# Substitutions in a minibinder against an Actinomycetes cupin domain

The starting design was a helical minibinder of 76 residues, modelled against an (S)-ureidoglycine aminohydrolase cupin domain-containing protein from Actinomycetes.

Target sequence: MVDHELALPQTMPLEPLPADQVLQGSPLAGTVPLTTVADTEVGVWEMTPGVCTDVETDEVFVVLSGSATVQFEDGTAVELGPGSVVRLYEGEHTTWTVRETLRKIYLA

Starting binder sequence: VRRARARRRRRLRRRLSFRARKVFRYMYLRMRREGMGEDEAAELLERQMEAFLAGDDERLRELTAPEYFRQLEALR

In silico complex, binder last:
Amino acid sequence: MVDHELALPQTMPLEPLPADQVLQGSPLAGTVPLTTVADTEVGVWEMTPGVCTDVETDEVFVVLSGSATVQFEDGTAVELGPGSVVRLYEGEHTTWTVRETLRKIYLA
Amino acid sequence: VRRARARRRRRLRRRLSFRARKVFRYMYLRMRREGMGEDEAAELLERQMEAFLAGDDERLRELTAPEYFRQLEALR
């Protein structure tokens, strides 16, 4: 039987971010893959409050809940909340300031 | 030869899960920070990705620092 509805996880398997990525707090993060469409993985990512850095891969994400700011090396900053849709490019260095646990659907 | 390798690397990366791609990205950055040349690092990364996707853990272990090997093994 094919399951057409992709159930979002109620709880996420979260782990501490690597210490060398953490700038403030003790944020936890994790991912749960849901499916693959045309070689694109679709899944859920979540991060609890804190500040971290990351190096991105090609991705589109849609924010489901939470509050955060993502900053890019060129000085651009994007405020994130439910309904935000953002494109990230391979190799971008980002800084994430999460104020309320951020949960997003990613396509990558 | 260089263009062919770049395209092969791109195809290999598309077969990786989201989390695996992150691990390989950080491995590459570490190699570069430690002084490995761009071409040498890219070639090593390609061999590591090939071994990982093929399930060749013996080869992957030979090519990969233990910390990263454990991370990749945990993603299987």
């Amino acid at each position: 039987m094919v399951d057409h509805e992709l159930a979002l996880p109620q709880t996420m398997p979260l782990e501490p971010l690597p210490a060398d990525q953490v700038l403030q707090g003790s944020p936890l993060a994790g991912t749960v893959p849901l499916t693959t469409v045309a070689d694109t993985e679709v899944g859920v990512w979540e991060m609890t409050p804190g500040v971290c850095t990351d190096v991105e891969t090609d991705e589109v994400f849609v924010v489901l809940s939470g509050s955060a700011t993502v900053q890019f090396e060129d000085g651009t900053a994007v405020e994130l909340g439910p309904g935000s849709v953002v494109r990230l490019y391979e190799g971008e260095h980002t800084t994430w300031t999460v104020r309320e646990t951020l949960r997003k659907i990613y396509l990558a | 030869v260089r263009r062919a390798r770049a395209r092969r690397r791109r195809r290999l990366r598309r077969r990786l899960s989201f989390r695996a791609r992150k691990v390989f990205r950080y491995m590459y950055l570490r190699m570069r920070r430690e002084g490995m040349g761009e071409d040498e690092a890219a070639e090593l990364l390609e061999r590591q990705m090939e071994a990982f996707l093929a399930g060749d853990d013996e080869r992957l272990r030979e090519l990969t620092a233990p910390e990263y090997f454990r991370q990749l093994e945990a993603l299987r």

The binder lay against the target mainly through helix 2. Its Phe18 rested on target Thr31, Tyr106 and Ala108, while its Lys22, Arg25, Tyr26 and Leu29 lined the target strand containing Asp54, Val55 and Glu56. From helix 1, Arg13 reached target Glu90.

All structures and changes in binding described here were computed, and none was checked by experiment. Each candidate carried substitutions in the binder and was compared with the incumbent, the best design up to that point.

## The target's Asp54–Glu56 strand and Glu90 loop

The first candidate changed Arg13 and Tyr26 to Lys. Arg13 had formed a salt bridge with target Glu90, and Tyr26 had hydrogen-bonded to target Gln21, Asp54 and the Val55 backbone. Predicted affinity decreased, and no reliable pose emerged. Lysine may have been a poor replacement for the tyrosine's polar contacts.

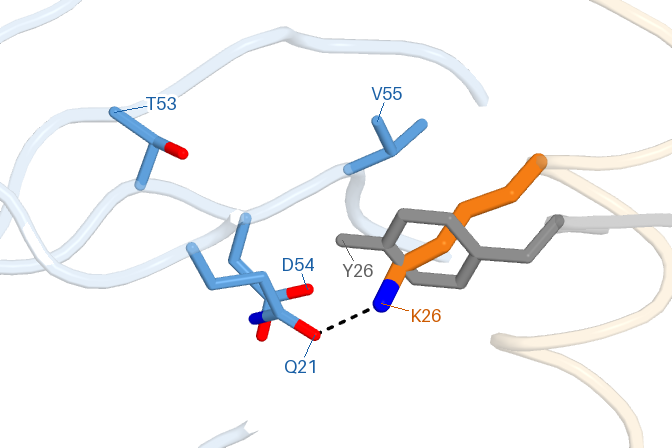
Tyr26 to Lys near target Gln21, Asp54 and Val55, with the old side chain gray, the new one orange and target residues blue. These views use one predicted model apiece and draw its polar contacts as dashes; the text follows the consensus of the predictions, so the two can differ.

The next combined Arg13 to Lys, Lys22 to Leu, Arg25 to Lys and Leu29 to Ile. Both arginines had paired with target Glu90, Lys22 with Asp54 and Glu56, and Leu29 had rested on Val55. Predicted affinity was essentially unchanged, and the incumbent was kept. The binder adopted a different pose, with Leu22 on target Pro18, Ile29 on Val55 and Thr57, and Lys13 grazing Glu41. Lys25 now bonded to Asp54 and the Val55 backbone, perhaps taking over the role of Lys22.

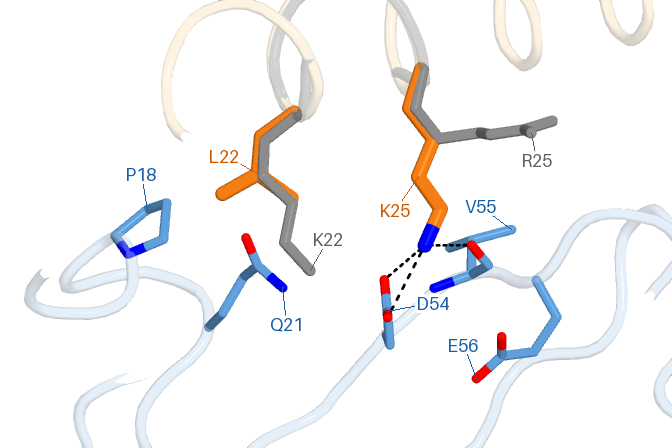
Arg25 to Lys and Lys22 to Leu near target Pro18, Asp54 and Val55, with the old binder laid onto the new pose.

Lys22 to Tyr and Arg25 to Gln together replaced the salt-bridge partners of target Asp54, Glu56 and Glu90. The result was a decrease in predicted affinity, with the placement uncertain. Removing positive charge opposite this acidic surface was a plausible cause.

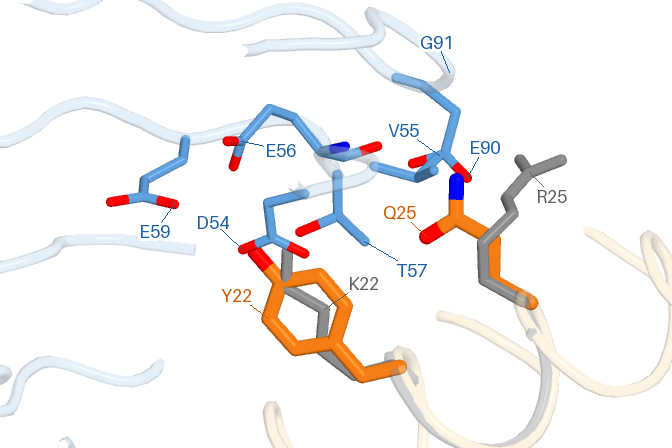
Lys22 to Tyr and Arg25 to Gln, overlaid on the earlier pose near target Asp54, Glu56 and Glu90.

## The Thr31–Tyr106 patch and the length of helix 2

Another candidate carried Phe18 to Lys, Arg21 to Glu, Tyr26 to Val and Leu29 to Ile. Phe18 had covered the target's Thr31–Tyr106 patch, Arg21 had bonded to the Ala108 backbone, and the other two had contacted the Val55 strand. Predicted affinity fell, and the complex could not be modelled with confidence. Losing both aromatic rings probably cost packing surface.

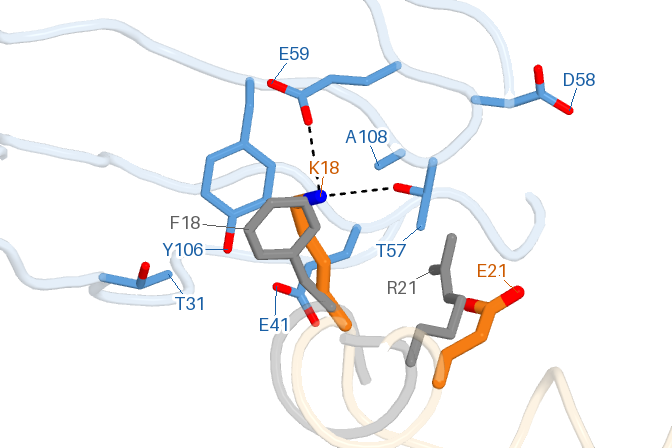
Phe18 to Lys and Arg21 to Glu near target Thr31, Tyr106 and Ala108.

Arg13 to Asp reversed the charge facing target Glu90, while Tyr26 to His altered the ring beside Gln21 and Asp54. Predicted affinity stayed about level, and the incumbent remained. Although the pose was uncertain, this suggested that the Arg13 salt bridge was not essential in the starting design.

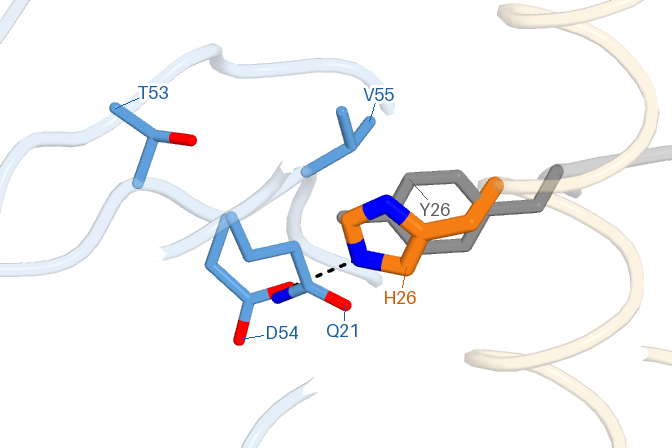
Tyr26 to His beside target Gln21, Asp54 and Val55.

Ser17, a loop residue that grazed target Glu41, was changed to His, and Arg25, which contacted Val55 and Glu90, to Val. This pair made little difference to predicted affinity and was not retained. No dependable pose was obtained, but the charge at position 25 appeared dispensable.

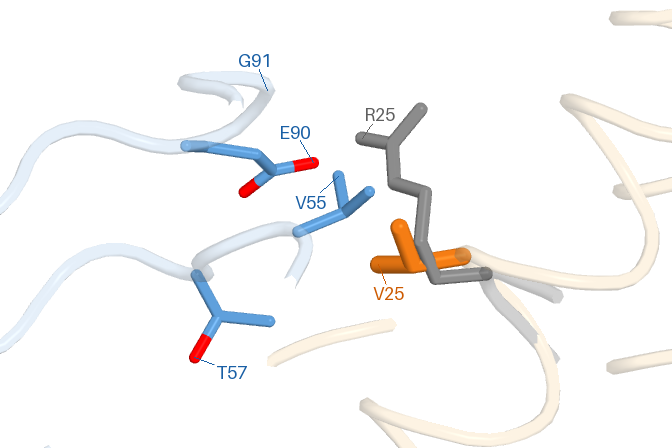
Arg25 to Val near target Val55, Thr57 and Glu90.

Arg13 to Gly, Arg21 to Phe, Arg25 to Leu and Tyr26 to Leu were then combined. The old side chains had made polar contacts with target Glu90, Ala108, Gln21 and Asp54. Predicted affinity decreased, leaving no well-defined complex. The nonpolar replacements could supply none of those bonds, and their combined loss may have been too much.

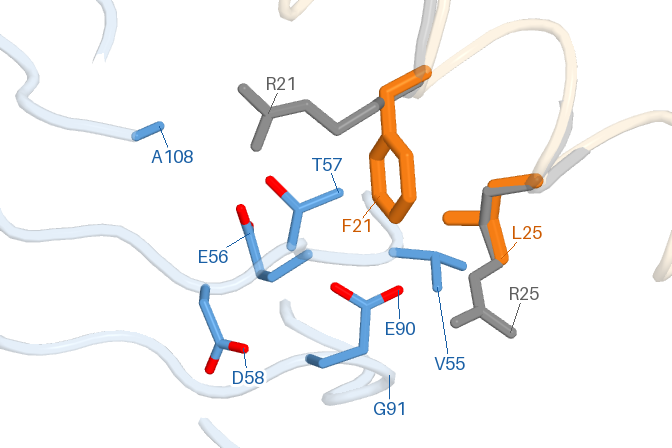
Arg25 to Leu and Arg21 to Phe, overlaid on the earlier pose near target Val55, Glu90 and Ala108.

The following candidate contained Arg13 to Trp, Phe18 to Leu, Arg19 to Asp and Tyr26 to Phe. Arg13 had paired with target Glu90, Phe18 had covered Thr31 and Tyr106, Arg19 had brushed Thr31, and Tyr26 had bonded to Gln21 and Asp54. A drop in predicted affinity followed, without a trustworthy pose. Less packing at position 18 and a more negative charge near an acidic target could both have contributed.

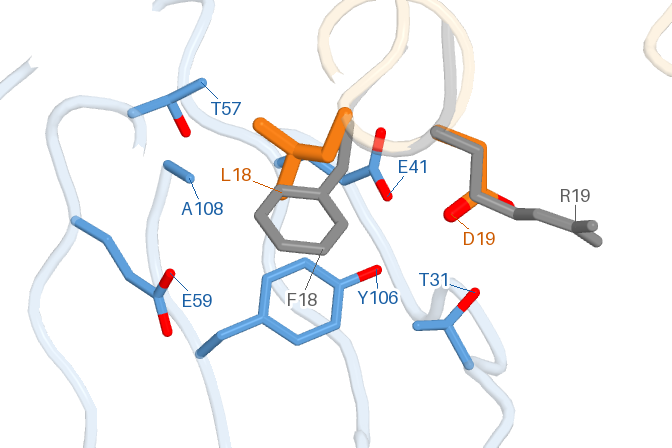
Phe18 to Leu and Arg19 to Asp, overlaid on the earlier pose near target Thr31 and Tyr106.

Phe18 to Tyr, Arg19 to Gln, Tyr26 to Arg and Leu29 to Ser were introduced together. The first two positions had faced target Thr31, and the others had lain along the Val55 strand. Predicted affinity increased greatly, and this candidate became the incumbent.

Tyr18 preserved the ring's packing and a backbone hydrogen bond to target Glu41, and added a hydrogen bond to Glu59. Gln19 bonded to target Thr31, Arg26 formed a salt bridge with Asp54 while lying against Gln21 and Val55, and Ser29 bonded to His93 while still touching Val55. Elsewhere, binder Gln71 met target Pro18 and Arg25 met Thr57, while Lys22 lost its bond to the Val55 backbone. Adding polar bonds while keeping the packing likely explained the gain, though no single substitution could be credited.

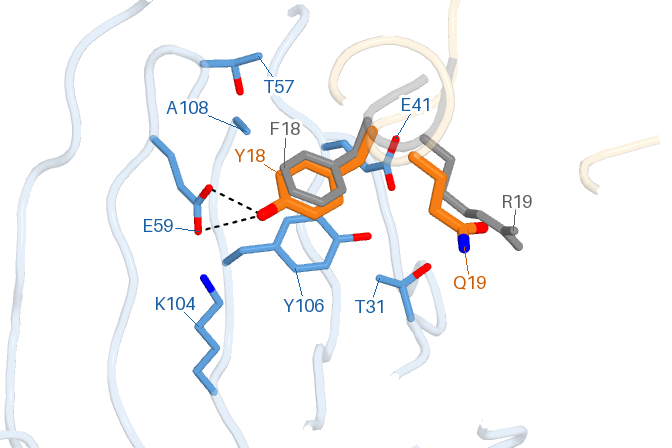
Phe18 to Tyr and Arg19 to Gln near target Thr31, Glu59 and Tyr106.

## The target's Thr57 loop and the binder's outer surface

Arg5 and Arg25 were each changed to Ala. Arg5 had made no persistent target contact, whereas Arg25 had lain against target Val55 and Thr57 and paired with Glu90. Predicted affinity increased, and both substitutions were carried forward. Ala25 touched only Val55, but binder Lys22 regained its bond to the Val55 backbone and Arg30 formed a salt bridge with target Asp20. The smaller side chain may have let helix 2 settle more favorably.

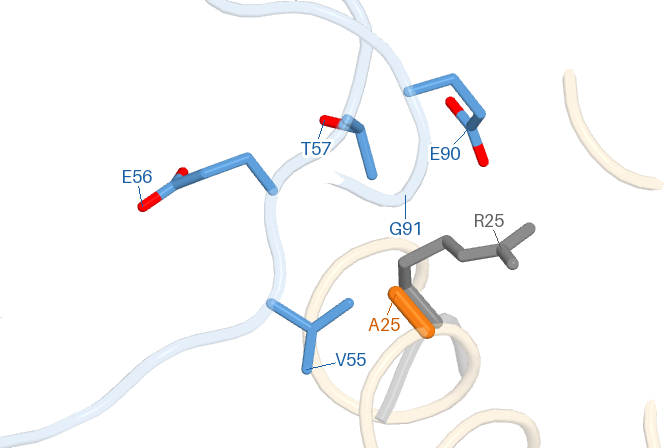
Arg25 to Ala near target Val55, Thr57 and Glu90.

Next came Arg21 to Asn, Arg47 to Glu, Tyr68 to Phe and Arg76 to Gln. By then Arg21 only skimmed target Thr57 and Ala108, Tyr68 skimmed Asp20, and the other two had no lasting target contact. With a further increase in predicted affinity, this candidate replaced the incumbent. Asn21 just reached Thr57, and the other new residues made no stable contact, so the contacts did not explain the gain.

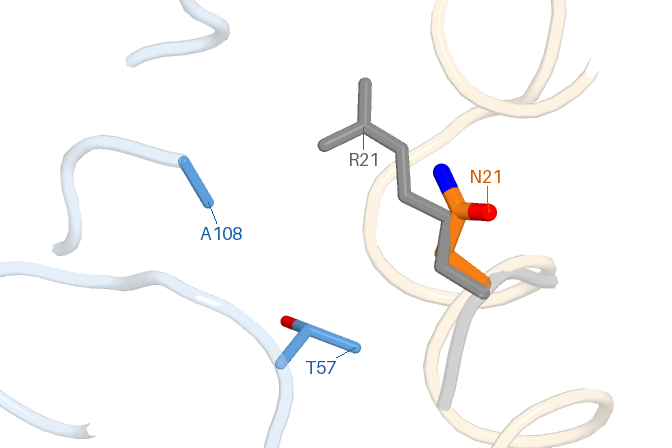
Arg21 to Asn beside target Thr57 and Ala108.

## The contact face of helix 2

Arg13 to Gln, Tyr18 to Leu, Arg33 to His and Phe68 to Trp formed the next candidate. Arg13 had paired with target Glu90, Tyr18 had packed on Tyr106 and bonded to Glu59, Arg33 had grazed His93, and Phe68 had no steady partner. Predicted affinity decreased sharply, and the pose became uncertain. Leucine lacked both the ring and the hydroxyl of Tyr18, making it a likely contributor.

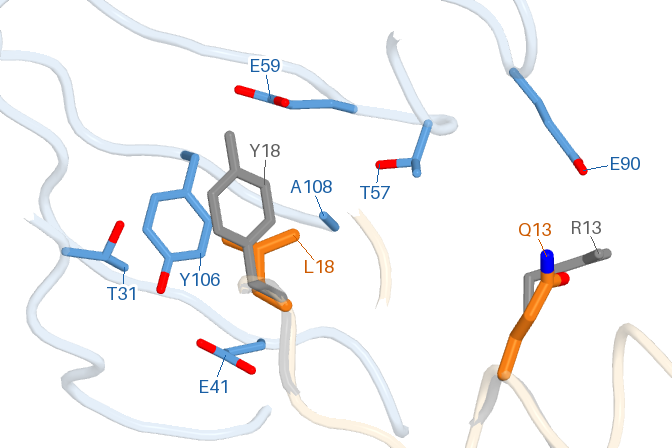
Tyr18 to Leu and Arg13 to Gln, overlaid on the earlier pose near target Glu59, Glu90 and Tyr106.

Ser17 to Asn, Ala25 to Leu, Arg26 to Lys and Phe68 to Gly were tested together. Ser17 had brushed target Glu41, Ala25 had rested on Val55, Arg26 had paired with Asp54, and Phe68 had made no lasting contact. There was a large decrease in predicted affinity. Lys26 kept the contacts with Gln21 and Val55 but lost the Asp54 salt bridge, and Leu25 lay on Thr57 and Glu90 instead of Val55. Positive charge alone seemed insufficient at position 26, although glycine could also have destabilized helix 5.

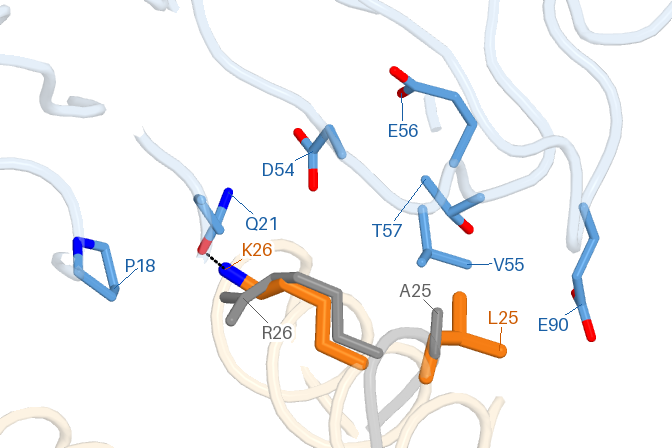
Arg26 to Lys and Ala25 to Leu near target Asp54, Val55, Thr57 and Glu90.

Ser17 to Asn and Ala25 to Leu were also combined with Tyr18 to Met and Arg30 to Met. The old residues had contacted target Glu41, Val55, the Thr31–Tyr106 patch and Asp20, respectively. Predicted affinity fell steeply, with no credible pose. Methionine could reproduce neither the hydrogen bond to Glu59 nor the salt bridge to Asp20, which may account for part of the loss.

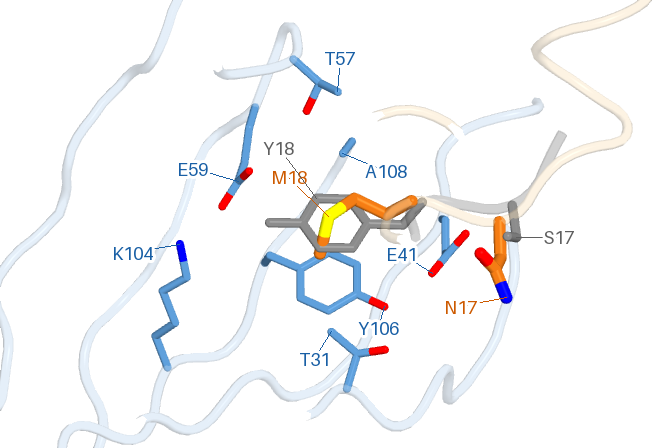
Tyr18 to Met and Ser17 to Asn near target Glu41, Glu59 and Tyr106.

Tyr18 to Asn and Gln19 to Pro replaced residues that packed on target Thr31, while Ala25 to Thr and Arg26 to Gln replaced residues on Val55. This candidate had much lower predicted affinity and could not be placed reliably. It gave up both the ring and the Arg26 salt bridge, and proline may have distorted the helix.

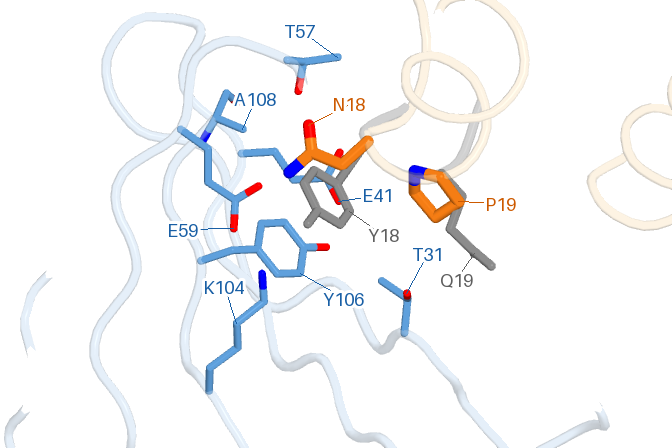
Tyr18 to Asn and Gln19 to Pro, overlaid on the earlier pose near target Thr31, Glu59 and Tyr106.

A further candidate carried Arg13 to Met, Lys22 to Thr, Ser29 to Ala and Phe68 to Leu. The first three had bonded to target Glu90, the Asp54–Glu56 strand and His93, respectively, while Phe68 had no regular partner. Predicted affinity dropped substantially, and the binding mode was unresolved. The simultaneous loss of these polar contacts was the probable reason.

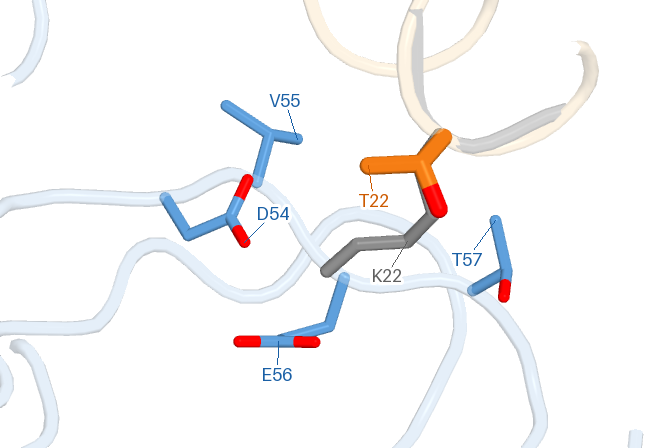
Lys22 to Thr, overlaid on the earlier pose near target Asp54, Val55 and Glu56.

Lys22 to Val was paired with Arg33 to Glu. Lys22 had bridged target Asp54 and Glu56, whereas Arg33 had only brushed His93. Predicted affinity decreased markedly, and no convincing pose was found. Valine presumably left those carboxylates without their lysine partner, and the added negative charge may have compounded the effect.

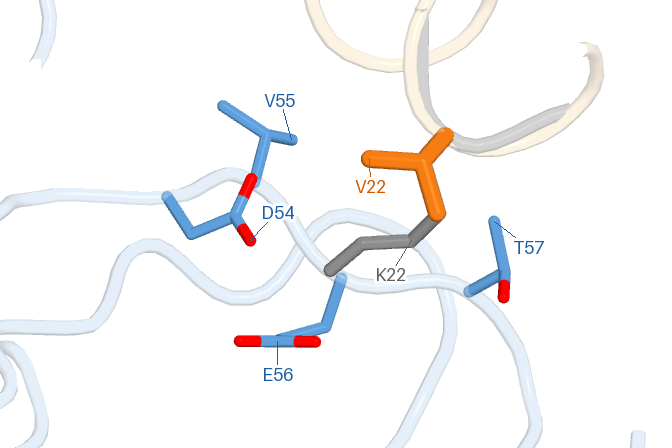
Lys22 to Val, overlaid on the earlier pose near target Asp54 and Glu56.

Tyr18 to Leu, Asn21 to Pro, Ala25 to Gln and Arg26 to Lys were made together. Tyr18 had bonded to target Glu59, Asn21 had grazed Thr57, Ala25 had touched Val55, and Arg26 had paired with Asp54. The decrease in predicted affinity was large, and the pose was again uncertain. Loss of the ring, a proline within helix 2 and the change from arginine were all possible causes.

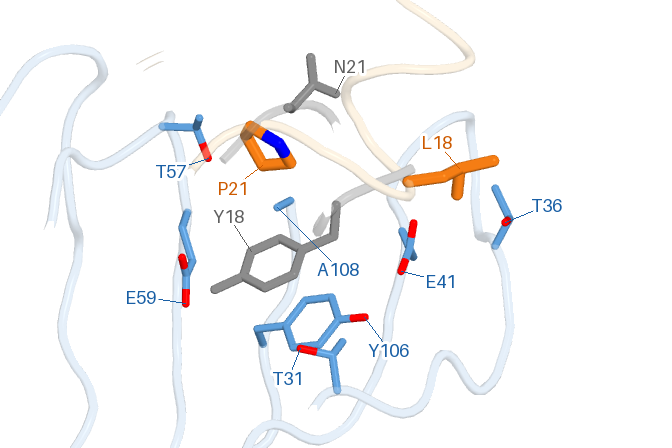
Tyr18 to Leu and Asn21 to Pro, overlaid on the earlier pose near target Thr57, Glu59 and Tyr106.

## The whole interface

The best design overall was the candidate that introduced Asn21, Glu47, Phe68 and Gln76, having inherited Tyr18, Gln19, Arg26, Ser29, Ala5 and Ala25. Its interface was modelled with confidence, and its predicted affinity was far above that of the starting design.

Final binder sequence: VRRAAARRRRRLRRRLSYQANKVFARMYSRMRREGMGEDEAAELLEEQMEAFLAGDDERLRELTAPEFFRQLEALQ

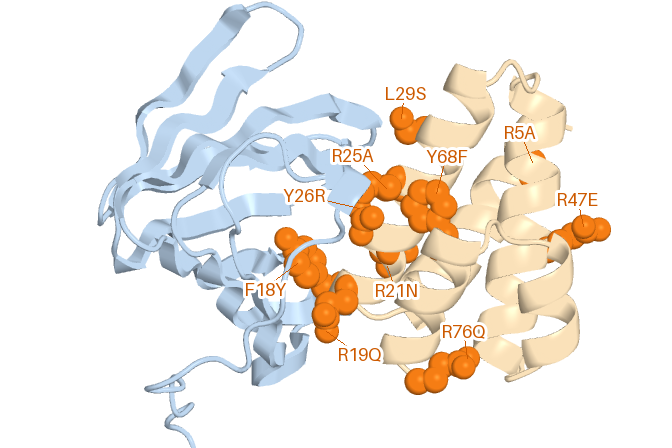
The final complex, with the target pale blue, the binder pale orange and side chains that differ from the start shown as orange spheres.

The predictions favored a helix that combined aromatic packing with well-placed positive charges. Binder position 18 was best served by tyrosine, which covered target Thr31, Tyr106 and Ala108 and bonded to Glu59. The acidic target strand favored Lys22 opposite Asp54 and Glu56, Arg26 opposite Asp54, and a small residue, Ala25, against Val55. Around this core, binder Gln19 met target Thr31, Ser29 met His93, Arg30 met Asp20, Gln71 met Pro18, and Arg13 met Glu90, although that last pairing was not shown to be essential.

Since substitutions were always tested in groups, these preferences remained inferences. The predictions argued against nonaromatic residues at position 18, lysine at 26, enlarging Ala25, prolines in helix 2, and removing the charge at 22 without a nearby replacement.